Fitting a nanobody to a helical face of a DUF1844 protein

A helical surface that mixes greasy and charged side chains poses a chemical problem. A binder must cover leucine, valine and methionine without stranding nearby glutamates and aspartates, which resist losing water unless they gain a polar partner. Here that surface belongs to a DUF1844 domain-containing protein from Deinococcus, and the binder is a nanobody. All structures and effects below come from a prediction model, and real binding may differ.

Target sequence: MPNADFVGLVQSLLSTAEGAMGEFSPVHHRVQNDGLARDRAKKTVESSLRLLIMLQEKTRGNLDFTESDILSSAIQVVRDYHHQFEA

Starting nanobody: EVQLQASGGGFVQPGGSLRLSCAASGYTYGIFVVGWFRQAPGKEREFVSAITTYDPPKTYYADSVKGRFTISRDNSKNTVYLQMNSLRAEDTATYYCAPVRRSSFGFRVVSPDYWGQGTQVTVSS

The predicted pose of the binder on its target:
Amino acid sequence: MPNADFVGLVQSLLSTAEGAMGEFSPVHHRVQNDGLARDRAKKTVESSLRLLIMLQEKTRGNLDFTESDILSSAIQVVRDYHHQFEA
Amino acid sequence: EVQLQASGGGFVQPGGSLRLSCAASGYTYGIFVVGWFRQAPGKEREFVSAITTYDPPKTYYADSVKGRFTISRDNSKNTVYLQMNSLRAEDTATYYCAPVRRSSFGFRVVSPDYWGQGTQVTVSS
Repeated sequence: MPNADFVGLVQSLLSTAEGAMGEFSPVHHRVQNDGLARDRAKKTVESSLRLLIMLQEKTRGNLDFTESDILSSAIQVVRDYHHQFEA
Repeated sequence: EVQLQASGGGFVQPGGSLRLSCAASGYTYGIFVVGWFRQAPGKEREFVSAITTYDPPKTYYADSVKGRFTISRDNSKNTVYLQMNSLRAEDTATYYCAPVRRSSFGFRVVSPDYWGQGTQVTVSS
């Protein structure tokens, strides 16, 4: 069984990044066209990504298959979110 | 490789109810959000609802279905449900489920390879 606290932490970081993507919505973006809101959301996504990558590095060799897959999948998702700011 | 299969469609009168199922086969740990979409003939596929697979679940609804549809999940069965109440003629469509990701414009499917056959919902007098 994967460690529940580890899974919860990964999901929390993912959830934070997903929340930032919601704040960067077409309605919010179009109405305000606010570079500060976009910059704040981008920084939130970047922070989540850095923490997830740090977790991957610090846990190297100590995760079971399920834990490793959950973490790498979350990293892939948050990288996709980060990339959307650069497009 | 995971496959999501929608089922539970049928014919129903306006005001009626249906419960759709989205069953996953295979490994699902890397799927964090499952979404429902629908497509009526001659129209683009549109977002209906989404739910996260982790606890506590977060749910999302298109404005057109809020208050009438309820999304839920049973992770022990790798299944997501869409309870559709107060159905209207305009809800007639083929309904699909797929893994999704958040985007700046809502939710998008992770890959078109996850689409199954869909399940037909027809609301007619």

Residues are numbered sequentially along each chain, without an antibody numbering scheme. Each step tests a mutation on the incumbent, the best design so far. CDR1, CDR2 and CDR3 are the nanobody's binding loops.

What happens when Phe32, in CDR1, changes to Leu? Prediction: binding is expected to weaken greatly. The phenylalanine lies against the target's Leu14, Ser73, Ala74 and Val77, and with leucine the model cannot place the binder reliably. Leucine is also greasy, so the ring's size and flat shape probably matter.

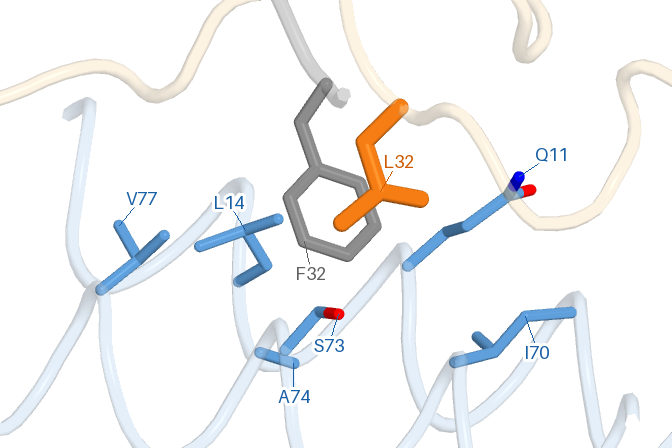
Phe32 to Leu near the target's Leu14, Ser73, Ala74 and Val77, with the old side chain gray, the new one orange and target residues blue. Each close-up shows one of several predicted models, with close polar atoms joined by dashes; the text follows the consensus of the predictions, so the two can differ.

How does Arg101 to Ile, in CDR3, fare? Prediction: it is expected to hurt badly. Arginine rests against the target's Val77, while the variant has no dependable docking position. Isoleucine might seem a natural partner for valine, but it lacks arginine's reach and its charge, which may suit the target's nearby Asp80.

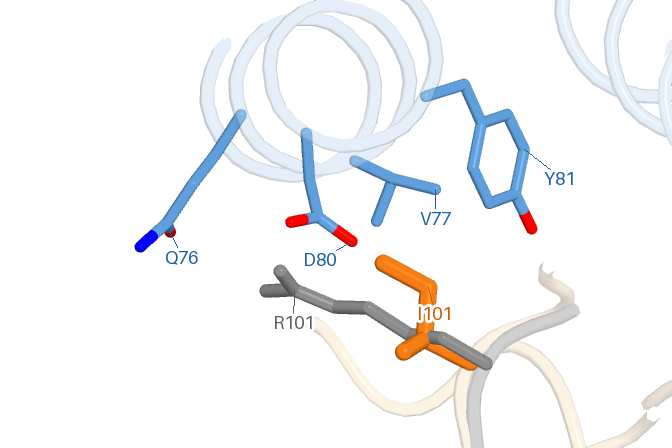
Arg101 to Ile, overlaid on the earlier pose, with the target's Val77, Asp80 and Tyr81.

What about Tyr29 to Phe in CDR1? Prediction: computed binding is essentially unchanged. Either ring covers the target's Thr66 and Ile70, suggesting that the hydroxyl adds little. The incumbent keeps tyrosine.

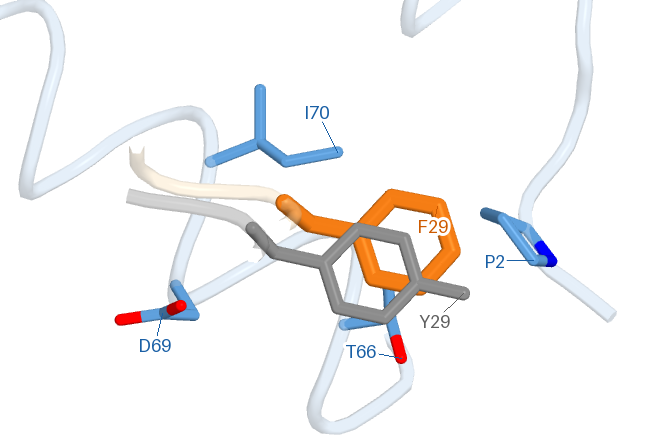
Tyr29 to Phe beside the target's Thr66 and Ile70.

What does Tyr54 to Leu do in CDR2? Prediction: predicted binding is reduced. Tyrosine leans on the target's Gln11, and with leucine the binder's placement becomes uncertain. The shorter side chain may not reach that helix as well.

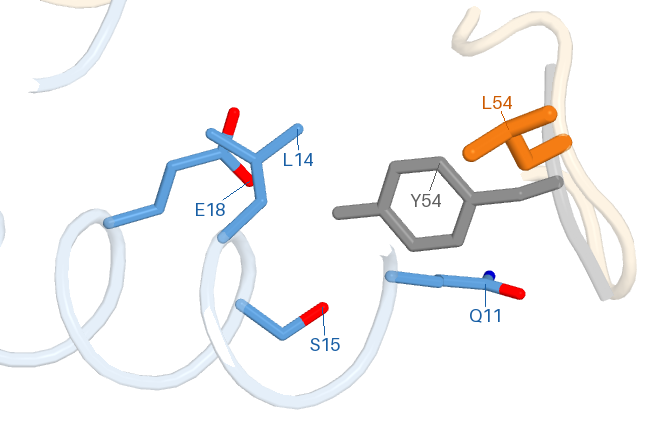
Tyr54 to Leu near the target's Gln11, Leu14 and Ser15.

And Arg102 to Tyr, in CDR3? Prediction: the mutation is predicted to weaken binding sharply. Arginine lies along the target's Met21 and Tyr81, and its backbone hydrogen-bonds to Tyr81. The variant yields no trustworthy complex. A rigid, neutral ring may be a poor substitute for a flexible cation near the target's Glu18.

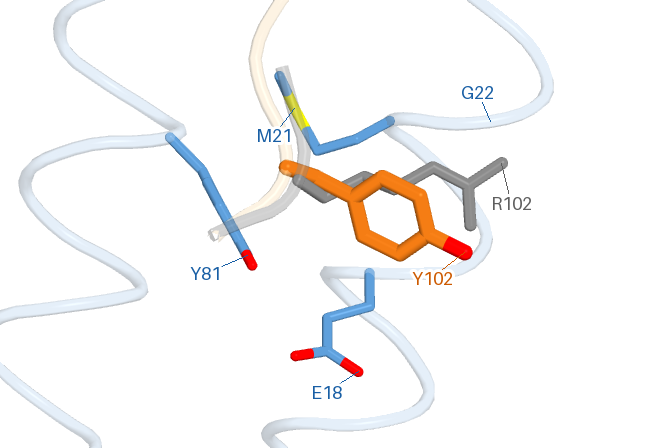
Arg102 to Tyr, overlaid on the earlier pose, with the target's Glu18, Met21 and Tyr81.

What follows from Ser104 to Phe in CDR3? Prediction: predicted binding is improved, and this design becomes the incumbent. Serine touches the target's Phe24 and makes a backbone hydrogen bond to Gln84. Phenylalanine keeps that bond and settles against Met21, Gln84 and Phe85, plausibly burying greasy surface that serine is too small to cover. Elsewhere, the target's Glu18 gains a salt bridge from the binder's Lys58 and contact with its Arg102.

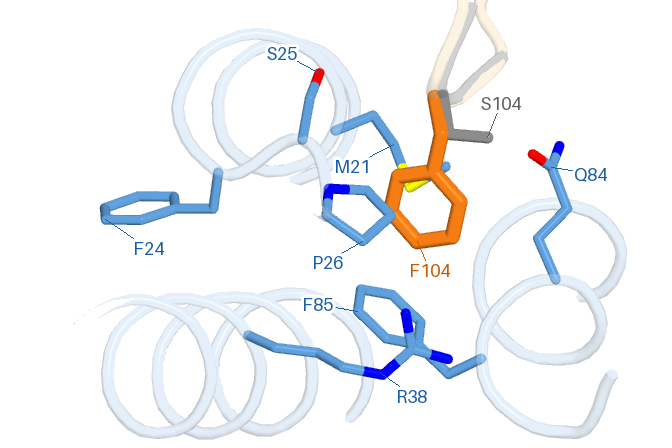
Ser104 to Phe among the target's Met21, Phe24, Gln84 and Phe85.

How does Phe32 to Lys turn out in CDR1? Prediction: it is expected to hurt severely. The ring's fit against the target's Leu14, Ser73, Ala74 and Val77 gives way to an unresolved pose. Burying a charge there is probably costly, though the leucine result suggests that losing the ring is damaging in itself.

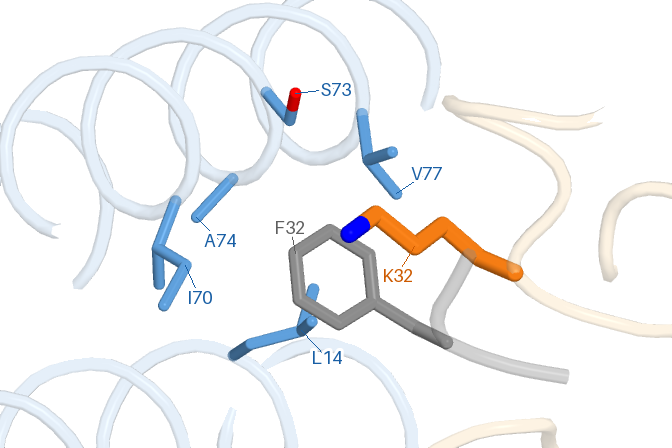
Phe32 to Lys near the target's Leu14, Ser73, Ala74 and Val77.

What is the effect of Phe107 to His in CDR3? Prediction: modelled binding falls steeply. Phenylalanine only grazes the target's Glu18, yet with histidine the model finds no convincing arrangement. The contacts do not explain this, although the ring might support the loop's shape.

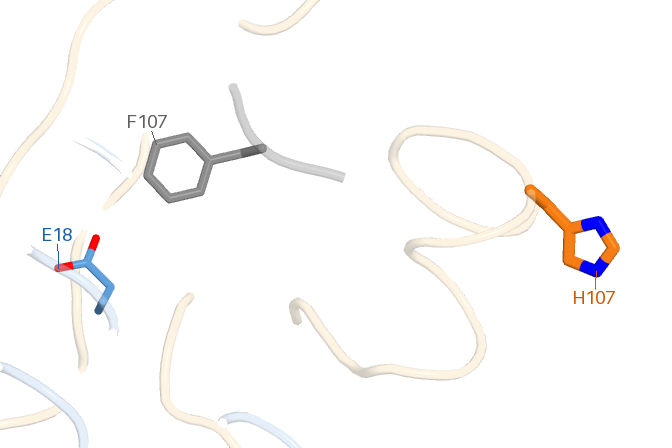
Phe107 to His, overlaid on the earlier pose, with the target's Glu18.

What if Phe104, in CDR3, changes to Arg? Prediction: this is predicted to weaken binding. Arginine keeps the backbone bond to the target's Gln84 but trades the packing against Met21, Gln84 and Phe85 for Phe24. The binder's Arg102 also leaves Glu18. A charged tip seems ill suited to this greasy patch.

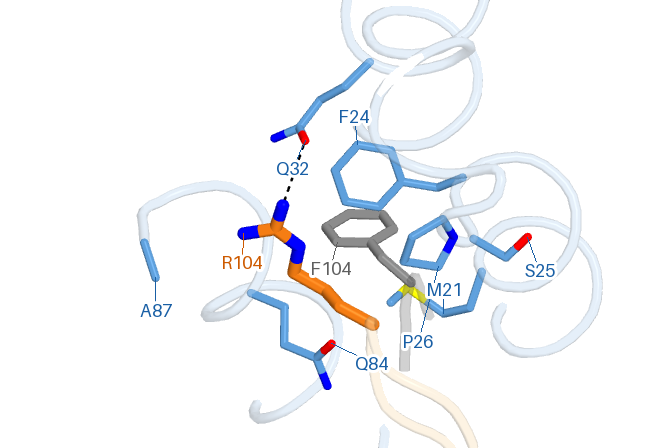
Phe104 to Arg with the target's Met21, Phe24 and Gln84.

How does Tyr54 to Leu behave now that the binder carries Phe104? Prediction: expected binding is greatly reduced. In this incumbent, tyrosine spans the target's Gln11, Leu14 and Ser15, whereas leucine reaches only Gln11. The binder's Lys58 loses its bonds to Ser15 and Glu18, and its Arg102 parts from Glu18. The ring may hold its neighbours in position too.

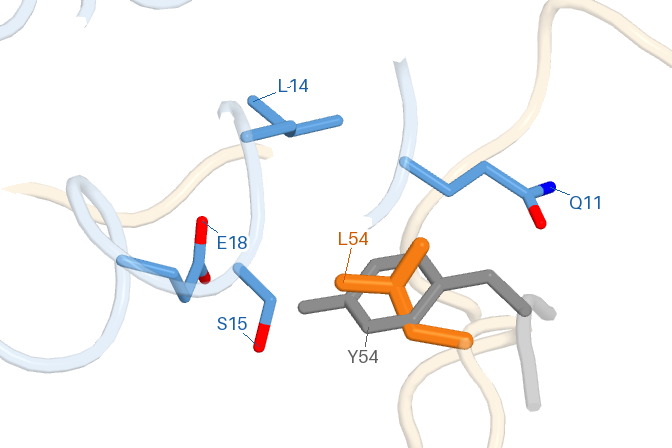
Tyr54 to Leu with the target's Gln11, Leu14, Ser15 and Glu18.

What comes of Gly30 to Thr in CDR1? Prediction: it is predicted to strengthen binding greatly, giving a new incumbent that also retains Phe104. Glycine hardly meets the target's Asp69 and Ser73, while threonine nestles against both and Ile70. The binder's Arg102 also gains a hydrogen bond to the backbone of Glu18. With a methyl and a hydroxyl, threonine plausibly suits this partly polar gap, and it may stiffen the loop.

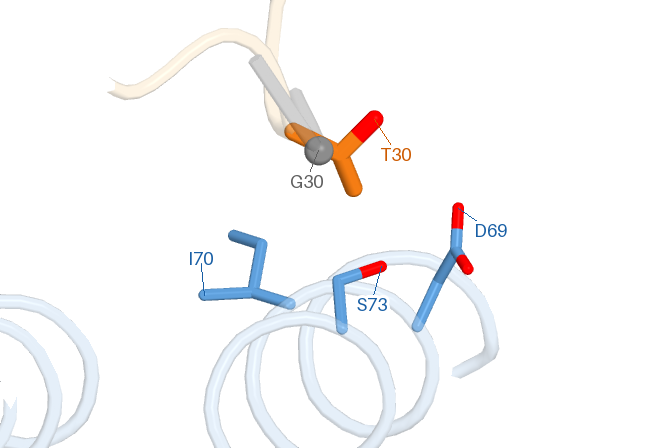
Gly30 to Thr beside the target's Asp69, Ile70 and Ser73.

What about Phe105 to Asp in CDR3? Prediction: computed binding stays about level, and the incumbent stands. Phenylalanine merely brushes the target's Val27, and aspartate makes no lasting contact. Tolerance of so drastic a swap suggests a position facing mostly solvent.

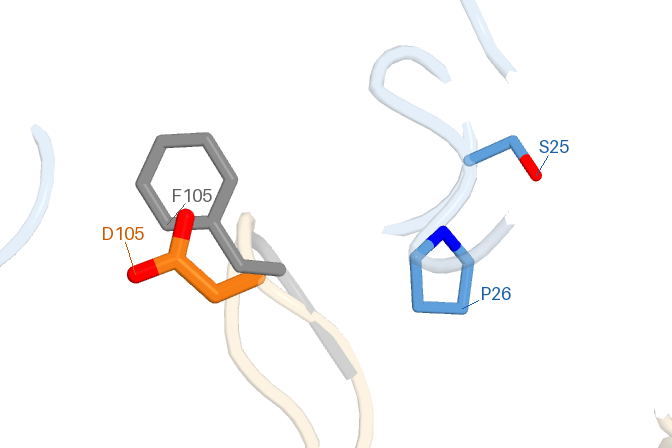
Phe105 to Asp near the target's Ser25 and Pro26.

And Ser103 to Thr, in the same loop? Prediction: little change in binding is expected, so serine stays. Both residues only skim the target's Met21 and Gln84, and the added methyl apparently finds nothing to fill.

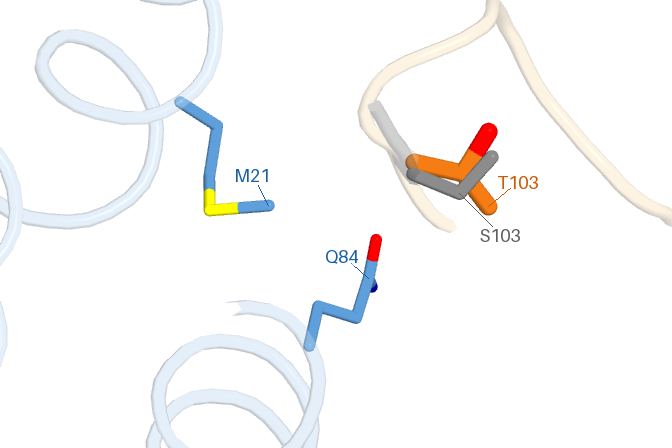
Ser103 to Thr near the target's Met21 and Gln84.

What does Tyr54 to Asn do in CDR2? Prediction: predicted binding drops a long way. Tyrosine's coverage of the target's Gln11, Leu14 and Ser15 shrinks to faint contact with Ser15 and Glu18. The binder's Lys58 and Arg108 lose their salt bridges to Glu18 and Asp80, and its Tyr27 stops packing against Asp69. Like leucine, polar asparagine seems unable to replace a broad ring.

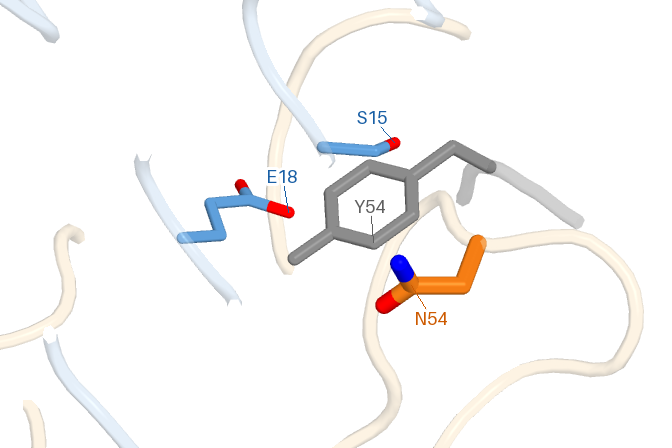
Tyr54 to Asn, with the old binder overlaid on the new pose, near the target's Ser15 and Glu18.

How does Phe104 to Leu fare in CDR3? Prediction: modelled binding is about the same, and phenylalanine stays. Leucine preserves the packing against the target's Met21, Gln84 and Phe85 and the backbone bond to Gln84. It gives up the incumbent's contact with Phe24 and backbone bond to Ser25, while the binder's Arg101 gains a salt bridge to Asp80. Nonpolar bulk appears to matter more here than aromaticity.

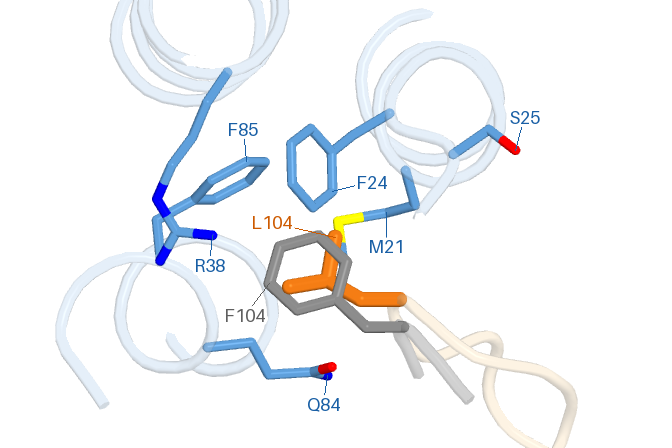
Phe104 to Leu among the target's Met21, Phe24, Gln84 and Phe85.

What happens with Tyr29 to Met in CDR1? Prediction: the mutation is expected to hurt. Methionine still meets the target's Thr66 and Ile70 but misses Pro2, which tyrosine now reaches. The binder's Tyr54 loses Leu14, and its Arg102 gains contact with Gly22 but drops its bond to the Glu18 backbone. Since phenylalanine was tolerated earlier, a flat ring is probably what counts.

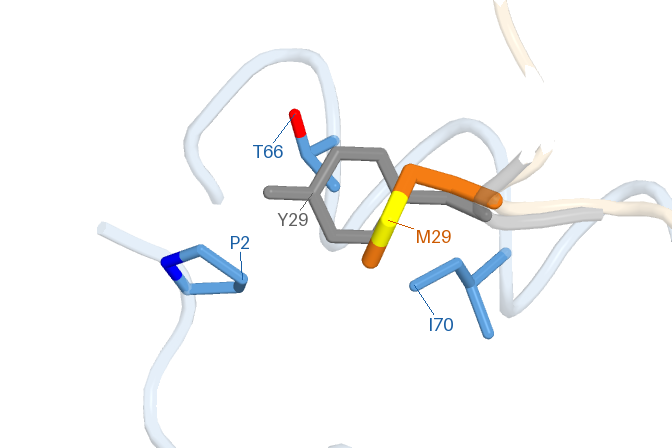
Tyr29 to Met with the target's Pro2, Thr66 and Ile70.

What is the effect of Phe104 to Tyr in CDR3? Prediction: computed binding is reduced. Tyrosine keeps the backbone bonds to the target's Ser25 and Gln84, but its ring lies against Phe24 and Pro26 and no longer against Met21, Gln84 and Phe85. The binder's Arg102 again loses its bond to the Glu18 backbone. The hydroxyl may be hard to bury where phenylalanine and leucine fit.

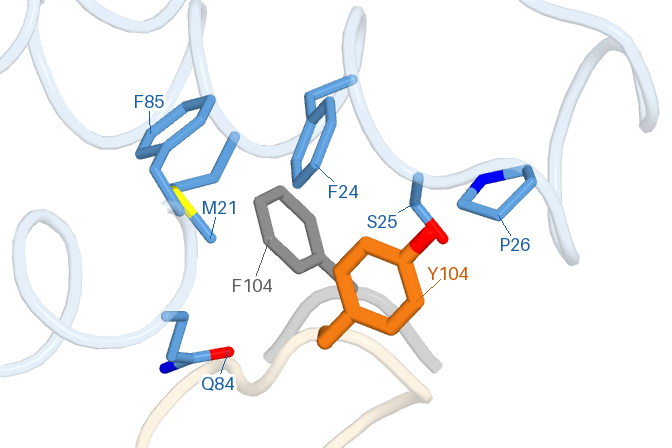
Phe104 to Tyr with the target's Met21, Phe24, Pro26 and Phe85.

The best design overall carries Gly30 to Thr and Ser104 to Phe. It is predicted to bind far better than the starting nanobody, and its interface is modelled with confidence.

Final nanobody: EVQLQASGGGFVQPGGSLRLSCAASGYTYTIFVVGWFRQAPGKEREFVSAITTYDPPKTYYADSVKGRFTISRDNSKNTVYLQMNSLRAEDTATYYCAPVRRSFFGFRVVSPDYWGQGTQVTVSS

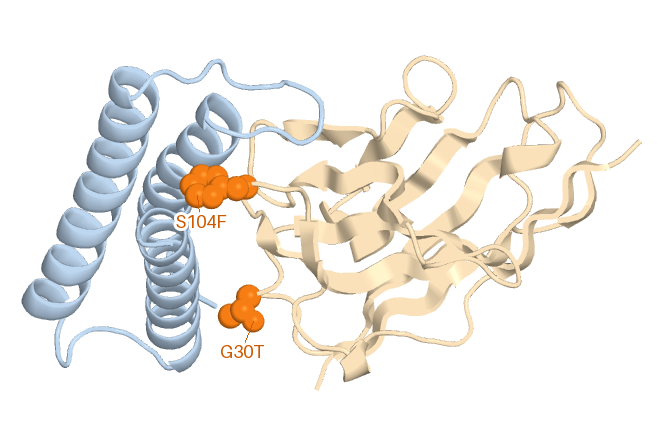
The whole final complex, with the target pale blue, the binder pale orange and the mutated side chains as orange spheres.

For this target, the predictions favor rings at three binder positions: Phe32 over the target's Leu14, Ala74 and Val77, Tyr54 along Gln11, Leu14 and Ser15, and tyrosine or phenylalanine at 29 over Thr66 and Ile70. They favor threonine over glycine at 30, beside Asp69, Ile70 and Ser73, and nonpolar phenylalanine or leucine at 104, against Met21 and Phe85.

The target's acids call for polar partners in the model. Glu18 pairs with the binder's Lys58, Tyr60 and Arg102, Asp80 with its Arg101 and Arg108, and Asp69 with its Tyr27, though of these only Arg101 and Arg102 were tested. Positions 103 and 105 tolerate the swaps tried. The predictions argue against giving up the rings at 29, 32 and 54, putting isoleucine at 101 or tyrosine at 102, placing a polar or charged tip at 104, and treating Phe107 as expendable because it makes so little contact.